The target, a DUF7344 domain-containing protein from Natrialbaceae: MTEFPIVDENGIVRATPSADTVLELLANDRRRAVVAALDRHDENWMRVETLVERLSTTFETTEWKIELHHVHLPMLDDEGLVEYDDRNGTVRYYDCELVTDVLTAVERHAIG

The starting antibody Fv, numbered sequentially along each chain: VH: EVQLQQSGAELVKPGASVKLSCTASGFSITINEMHWVKQRPEKGLEWIGRIAPSKRSTKYDPKFQDKATITADTSSNTAYLQLSSLTSEDTAVYYCAGVDMGLLPYWGQGTTLTVSS VL: DIQMTQSPASLSASVGETVTITCRASGNIGIYLAWYQQKQGKSPQLLVYNADLLEDGVPSRFSGSGSGTQYSLKINSLQPEDFGSYYCQHQGEGYSTFGGGTKLEIK

Predicted complex (target, then binder):
Amino acid sequence: MTEFPIVDENGIVRATPSADTVLELLANDRRRAVVAALDRHDENWMRVETLVERLSTTFETTEWKIELHHVHLPMLDDEGLVEYDDRNGTVRYYDCELVTDVLTAVERHAIG
Amino acid sequence: EVQLQQSGAELVKPGASVKLSCTASGFSITINEMHWVKQRPEKGLEWIGRIAPSKRSTKYDPKFQDKATITADTSSNTAYLQLSSLTSEDTAVYYCAGVDMGLLPYWGQGTTLTVSS
Amino acid sequence: DIQMTQSPASLSASVGETVTITCRASGNIGIYLAWYQQKQGKSPQLLVYNADLLEDGVPSRFSGSGSGTQYSLKINSLQPEDFGSYYCQHQGEGYSTFGGGTKLEIK
């Protein structure tokens, strides 16, 4: 089984998700858009309200916000790719080599 | 425990350049941000800029755009602040500060720079 | 560019008094304002973040309030160890802006 470590702000392995887990995280179009926005951002973190604003022109607002808050961010947090602080409304993003590779591959083959 | 250890005091002449350092422990600059803050005698805190090495991103306050250069050496977990064309206005204490999502909870002890003819 | 205007620049008060320090932003920054304490010869220390949340270990006599463009730091029942300088900070995404500071001197 091939694993792809996620390293925290202290250089310590935070999680080692399997390839199947990473691919499952990125299989959902909306969740992949969230991860892509975080990966492209020039900070290692983002406010949820900023994330919502950036993606609201792509998706329906009300149902998308509920899904983001209750499904996508918690799911990404559970697997260690983000640290979601619901109380303070922030998301910390952690690098994963396979995640970046998949996002790049999808972008390369997307019809623009 | 996060500790930020800064280089020692500097006494330099006008027109020279200086490079100050900040070495972190318990805090990885590879996947985090390091900020630099200036404090002149009897003055307040002035944000200089920050570096986010994993994002290949460096940002500066416009006042410091042509004065300061922020770099990092991730292998030694060290951030640097280079100040060029020094004048008496550059005499100050310089702090490095580690970020936690827009907050500056971790501060180095400060480096005193004196620019004197 | 967001500018932070802090007042007063200096303040004298007696132990046991209540003091209030204010900070105004040149544009709407929501709740994203922090307060720092700096004792003479020391580095700044975070006191309050997101306008009104206390950092762990900060005494409850400190309180922050405000949103939008107007913010306050209140210190109830002033203690000798509260002497020093206080700074507000706009918690920018990838940048920061500090207020001019308030020097709190105990009579």
């Amino acid at each position: 089984m091939t694993e792809f470590p996620i390293v925290d702000e202290n250089g310590i392995v935070r999680a080692t998700p399997s390839a199947d887990t990473v691919l499952e995280l990125l299989a959902n179009d909306r969740r992949r858009a969230v991860v892509a926005a975080l990966d492209r951002h020039d900070e290692n973190w983002m406010r949820v309200e900023t994330l919502v604003e950036r993606l609201s022109t792509t998706f329906e607002t009300t149902e998308w916000k509920i899904e983001l808050h209750h499904v996508h961010l918690p799911m990404l947090d559970d697997e260690g790719l983000v640290e979601y602080d619901d109380r303070n409304g922030t998301v910390r993003y952690y690098d994963c080599e396979l995640v970046t590779d998949v996002l790049t591959a999808v972008e390369r083959h997307a019809i623009g | 425990e996060v500790q930020l250890q800064q280089s020692g005091a500097e006494l330099v002449k006008p027109g020279a350049s200086v490079k100050l350092s900040c070495t972190a422990s318990g805090f990885s600059i590879t996947i985090n941000e390091m900020h630099w803050v200036k404090q002149r005698p009897e003055k307040g805190l002035e944000w200089i800029g920050r570096i986010a090495p994993s994002k290949r991103s460096t940002k500066y306050d416009p006042k410091f755009q042509d004065k300061a250069t922020i770099t990092a050496d991730t292998s030694s977990n060290t951030a640097y602040l280079q100040l060029s064309s020094l004048t008496s206005e550059d005499t100050a204490v310089y702090y490095c500060a580690g970020v936690d999502m827009g907050l500056l909870p971790y501060w180095g002890q400060g480096t005193t720079l004196t620019v004197s003819s | 560019d967001i500018q932070m205007t802090q007042s007063p620049a200096s303040l004298s008060a007696s132990v046991g008094e209540t003091v209030t320090i204010t900070c105004r932003a040149s544009g709407n920054i929501g709740i994203y304002l922090a307060w720092y304490q700096q004792k003479q010869g020391k580095s700044p220390q975070l006191l309050v973040y997101n306008a009104d949340l206390l950092e762990d270990g900060v005494p409850s006599r400190f309180s922050g309030s405000g949103s939008g463009t107007q913010y306050s730091l209140k210190i109830n029942s002033l203690q000798p160890e509260d002497f020093g300088s206080y700074y507000c900070q706009h918690q920018g995404e990838g940048y920061s802006t500090f207020g001019g500071g308030t020097k709190l001197e105990i009579k």

The site centres on an acidic target loop carrying Asp42 and Glu43, which leads into a strand bearing Trp45 and Arg47. The heavy chain faces this loop and target Glu9, Trp45 and Arg92, while the light chain gathers around target Arg47. None of these antibodies has been made or assayed, so every structure and binding effect is a prediction. Each variant is compared with the reference, the best design up to that point.

With proline in place of heavy Glu33 and phenylalanine in place of heavy Met101, predicted affinity falls. Proline removes a negative charge near target Glu43, which looks helpful, but heavy Lys59 loses its salt bridge to that residue. Phenylalanine still rests against target Trp45 and Arg92 but misses Thr90, perhaps because a rigid ring adapts less readily than methionine.

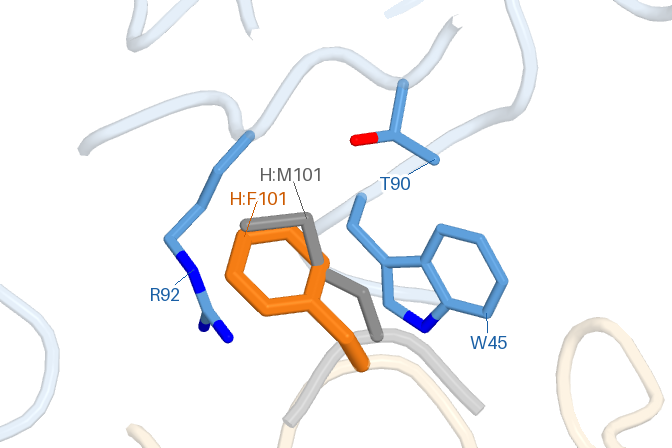
Phenylalanine (new, orange) in place of heavy Met101 (old, gray), with target Trp45, Thr90 and Arg92 in blue. These views use one predicted model apiece and draw its polar contacts as dashes; the discussion ignores those that don't recur across predictions.

Methionine in place of heavy Lys55, with tryptophan in place of light Tyr32, ranks far worse. In the reference, the lysine hydrogen-bonds to the backbone of target Leu38, Asp39 and His41, and the tyrosine to target Glu49. The variant cannot be placed reliably, so its contacts are unknown, but methionine's inability to donate those bonds is a plausible cause.

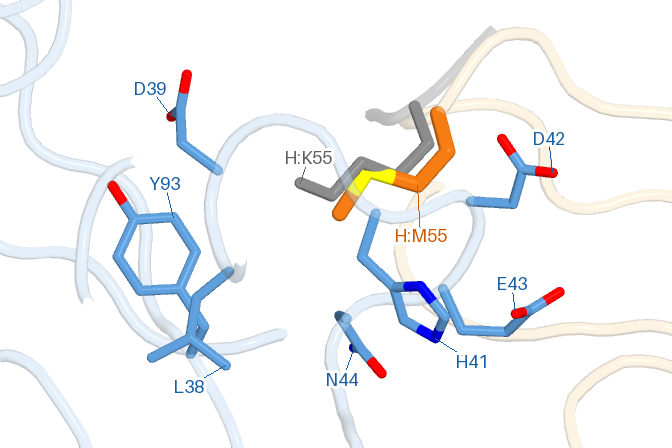
Methionine in place of heavy Lys55, near target Leu38, Asp39 and His41.

Leucine in place of heavy Gly102 and histidine in place of light Gly94 send predicted affinity sharply down. The glycines only graze target Trp45 and Glu43, respectively, yet no dependable binding position emerges without them. Both CDR3 loops may need glycine's small size or backbone freedom.

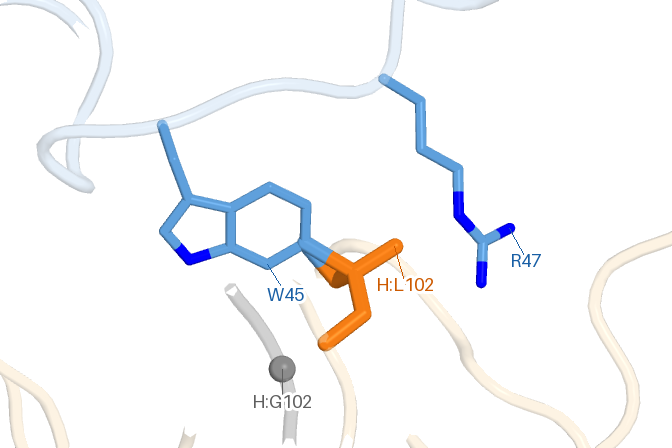
Leucine in place of heavy Gly102, beside target Trp45 and Arg47.

A variant with threonine in place of heavy Ile31 and leucine in place of light Gly94 ranks far worse. The isoleucine lies against target Asp8 and Glu9, and its backbone bonds to target Asn44 and Arg92. The new complex is too uncertain to read, though threonine offers less packing surface and leucine could crowd the light-chain loop.

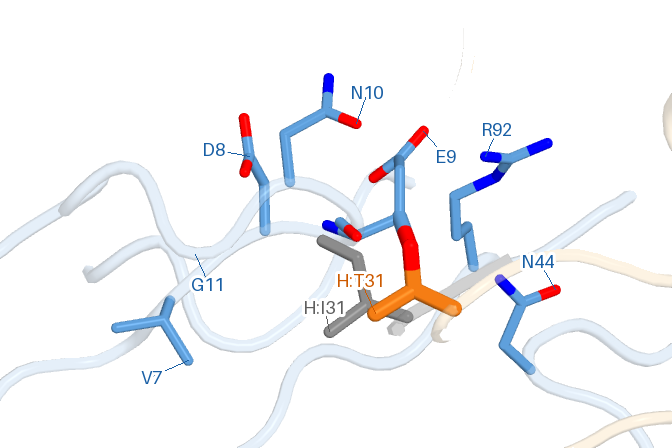
Threonine in place of heavy Ile31, with target Asp8, Glu9, Asn44 and Arg92.

With valine in place of light Asn50 and serine in place of light Gly94, predicted affinity falls steeply. No trustworthy arrangement is found, and valine's side chain could not keep the asparagine's hydrogen bond to target Asn88. Even a small side chain may be unwelcome at light 94, although the paired mutation clouds that inference.

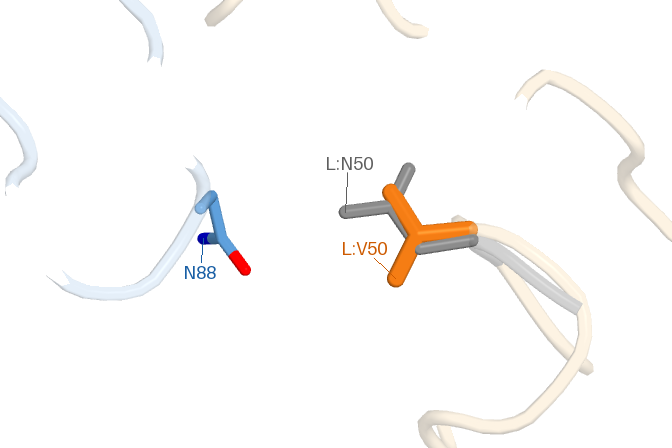
Valine in place of light Asn50, overlaid on the reference pose near target Asn88.

Tyrosine in place of heavy Ser28, together with proline in place of light Asn50, ranks worse. The serine sits against target Glu9 and Asn10, sharing a backbone hydrogen bond with the former. The variant's placement is unresolved; tyrosine may be too bulky here, and proline lacks the amide that bonds to target Asn88.

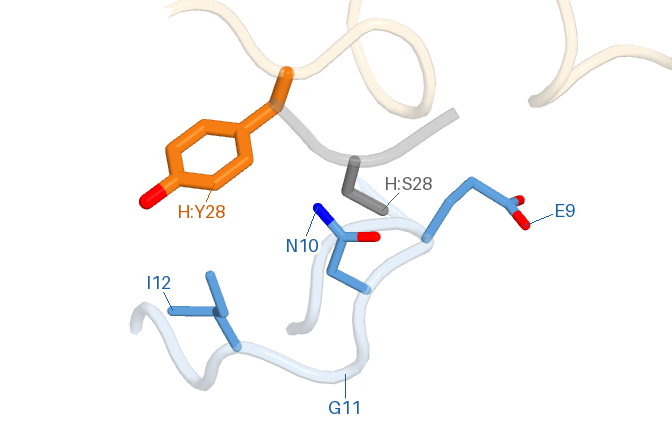
Tyrosine in place of heavy Ser28, beside target Glu9 and Asn10.

Given tryptophan in place of light Tyr32 and proline in place of light Gly92, predicted affinity falls. Tryptophan preserves the tyrosine's contacts with target Arg47 and Glu49, while proline shifts a glancing contact from target Trp45 to Arg47. The losses lie farther away: heavy Ser28, Arg50 and Lys59 give up polar bonds to target Glu9, Asp42 and Glu43, respectively. This suggests that the whole antibody sits a little differently.

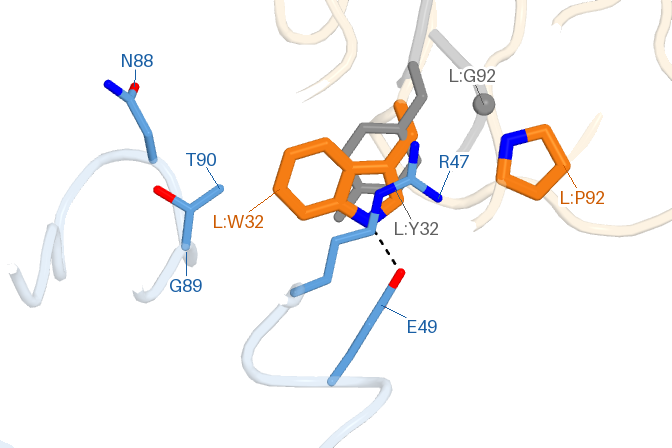
Tryptophan in place of light Tyr32 and proline in place of light Gly92, with target Arg47 and Glu49.

With arginine in place of heavy Ile31 and phenylalanine in place of light Tyr49, predicted affinity rises, and this variant becomes the reference. Arginine keeps contact with target Glu9 and Asn44 and adds a salt bridge to target Asp95. Heavy Ser57 now meets target Asp42, although heavy Ser28 loses its backbone bond to target Glu9. The framework phenylalanine merely drops a faint contact with target Asn88, so the new charge is the likelier contributor, though it is not isolated.

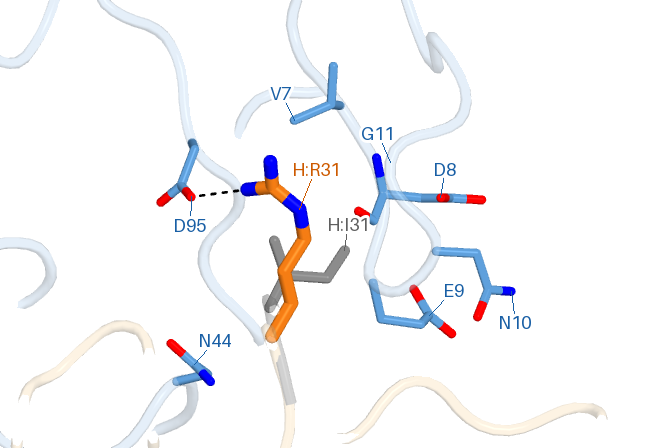
Arginine in place of heavy Ile31, among target Val7, Glu9, Asn44 and Asp95.

Asparagine in place of heavy Gly102, paired with glycine in place of light Asn50, ranks far worse. The antibody has no well-defined position on the target. Crowding near target Trp45 could be responsible, as could removing the side chain that bonds to target Asn88.

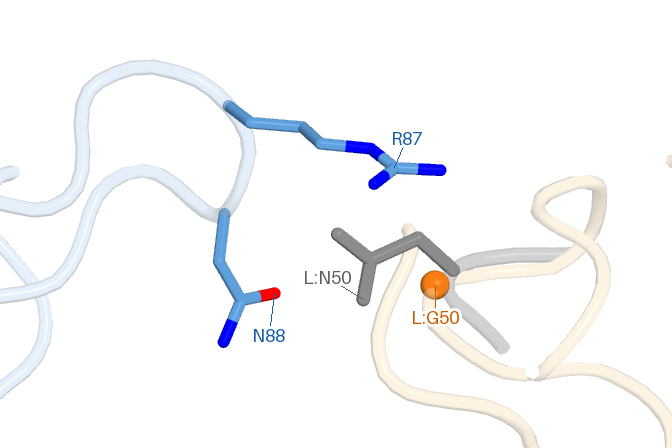
Glycine in place of light Asn50, overlaid on the reference pose beside target Arg87 and Asn88.

Glutamine in place of heavy Asn32 and serine in place of heavy Asp100 leave predicted affinity essentially unchanged, and the reference stands. Target Arg92 loses a hydrogen bond from the asparagine and a salt bridge from the aspartate. In possible compensation, glutamine leans on target Glu9 and heavy Glu33 gains a hydrogen bond to target Asn44.

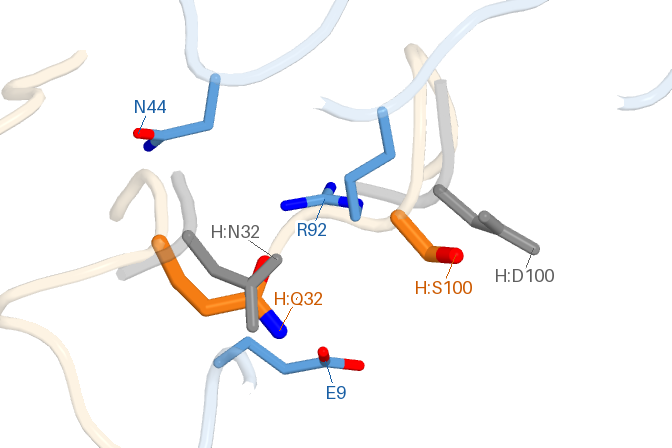
Glutamine in place of heavy Asn32 and serine in place of heavy Asp100, with target Glu9, Asn44 and Arg92.

Arginine in place of heavy Lys55, with asparagine in place of heavy Ser57, ranks better, and both mutations are carried forward. Arginine retains the bonds to the backbone of target Leu38, Asp39 and His41, at a helix end where exposed carbonyls suit a positive donor. It also forms a salt bridge with target Asp95. Asparagine adds a hydrogen bond to target Asp42, which serine only touches, so either mutation could contribute.

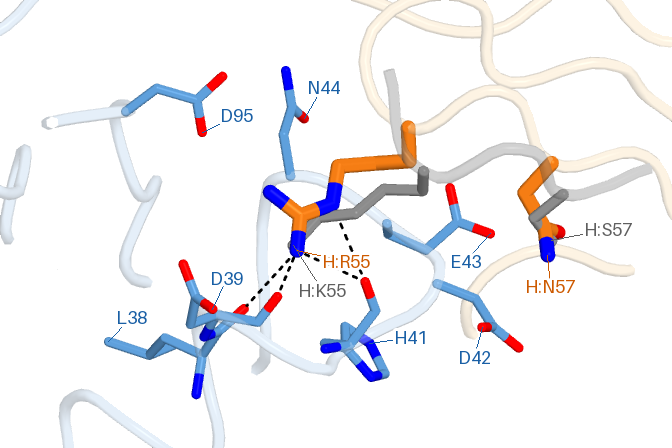
Arginine in place of heavy Lys55 and asparagine in place of heavy Ser57, with target Asp39, Asp42 and Asp95.

With asparagine in place of both heavy Val99 and heavy Leu103, predicted affinity rises, making this the reference. Neither original residue holds a stable contact, and of the replacements only heavy Asn99 brushes the target, at Trp45. Elsewhere, heavy Arg50 and the backbone of light Gly94 gain contacts with target Glu43, while heavy Arg55 loses its bridge to target Asp95. Direct contacts do not explain the gain, which may come from a reshaped heavy CDR3.

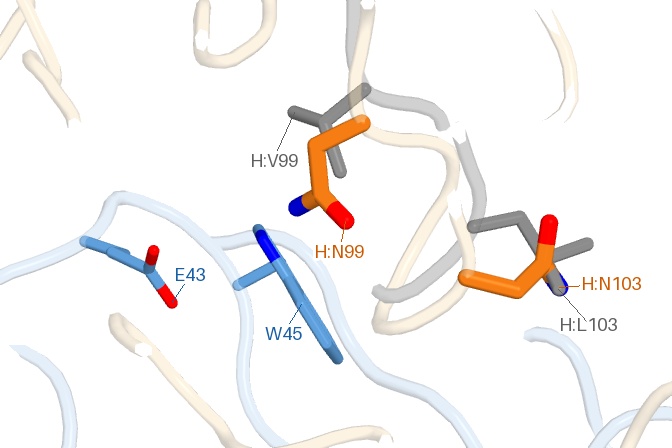
Asparagine in place of heavy Val99 and heavy Leu103, with target Glu43 and Trp45.

Tryptophan in place of light Tyr32 and lysine in place of light Glu93 bring a large fall in predicted affinity. The glutamate nestles among target Trp45, Arg47 and Thr50, hydrogen-bonding to the latter two, whereas the variant finds no convincing fit. Since tryptophan keeps its local contacts in an earlier variant, suspicion leans toward repulsion between lysine and target Arg47.

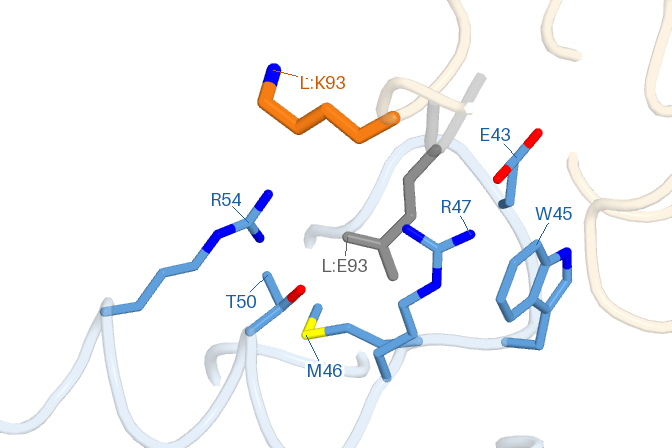
Lysine in place of light Glu93, overlaid on the reference pose with target Trp45, Arg47 and Thr50.

Aspartate in place of heavy Arg55, combined with leucine in place of heavy Gly102, ranks far worse. The new contacts cannot be assigned with confidence. Aspartate cannot donate arginine's hydrogen bonds and would bring negative charge toward target Asp42 and Glu43, but losing the glycine may be damaging in itself.

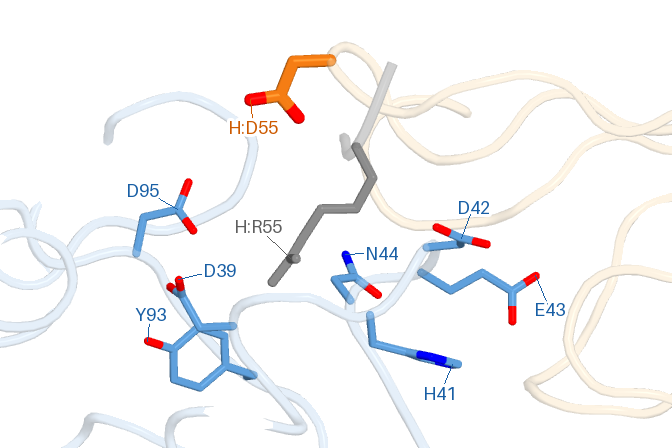
Aspartate in place of heavy Arg55, overlaid on the reference pose near target Asp39, Asp42 and Glu43.

With isoleucine in place of heavy Arg31 and leucine in place of heavy Met101, predicted affinity falls a long way. In the current reference, the arginine forms salt bridges with target Glu9 and Glu83 and a hydrogen bond with target Tyr94, all of which isoleucine forfeits. Leucine keeps target Trp45 but, like phenylalanine, misses target Thr90. Salt bridges regained by heavy Arg55 and Lys59 apparently cannot make up the difference.

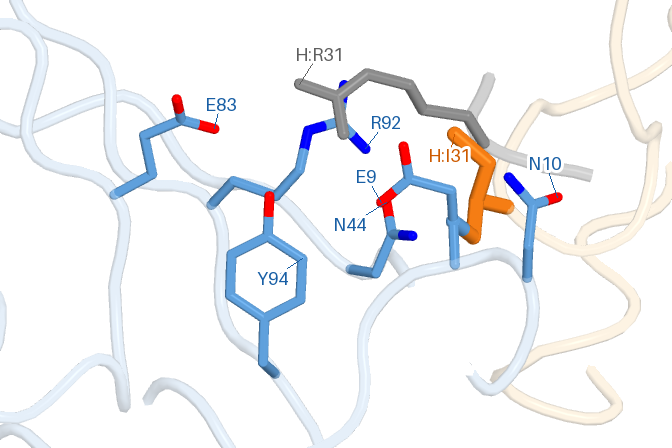
Isoleucine in place of heavy Arg31, with target Glu9, Glu83, Arg92 and Tyr94.

The best design overall carries heavy Arg31, Arg55, Asn57, Asn99 and Asn103, plus light Phe49. It ranks far better than the start, with moderate confidence in its predicted interface.

Its sequence: VH: EVQLQQSGAELVKPGASVKLSCTASGFSITRNEMHWVKQRPEKGLEWIGRIAPSRRNTKYDPKFQDKATITADTSSNTAYLQLSSLTSEDTAVYYCAGNDMGNLPYWGQGTTLTVSS VL: DIQMTQSPASLSASVGETVTITCRASGNIGIYLAWYQQKQGKSPQLLVFNADLLEDGVPSRFSGSGSGTQYSLKINSLQPEDFGSYYCQHQGEGYSTFGGGTKLEIK

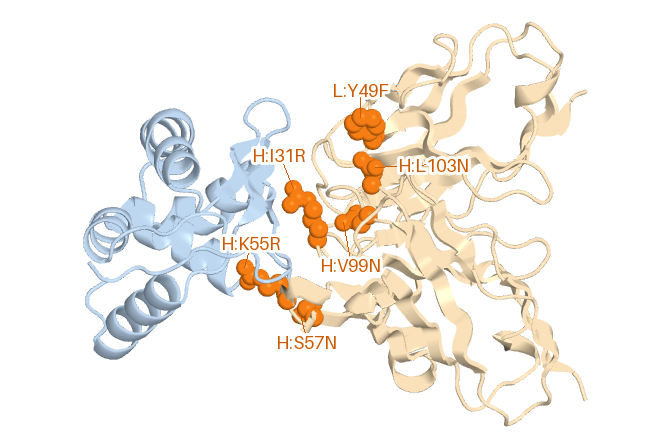
The final complex, with the target pale blue, the antibody pale orange and side chains that differ from the start as orange spheres.

Against this target, the predictions favor positive, hydrogen-bonding heavy-chain side chains facing the acidic patches. Heavy Arg31 reaches target Glu9 and Glu83, heavy Arg55 caps the target helix, and heavy Arg50, Asn57 and Lys59 line target Asp42 and Glu43. Flexible methionine at heavy 101 spans target Trp45 and Thr90, and the asparagine pair at heavy 99 and 103 seems to help indirectly. Around target Arg47 the charge preference appears to reverse, favoring glutamate at light 93 alongside tyrosine at light 32.

The predictions argue against acidic or nonpolar residues at heavy 55, positive charge at light 93, tryptophan at light 32, and replacing heavy Gly102, light Gly94 or light Asn50. Because every mutation comes with a partner, each preference is an inference, but together they favor matching the target's local charge while keeping those two glycines and the hydrogen bonds to the target's backbone.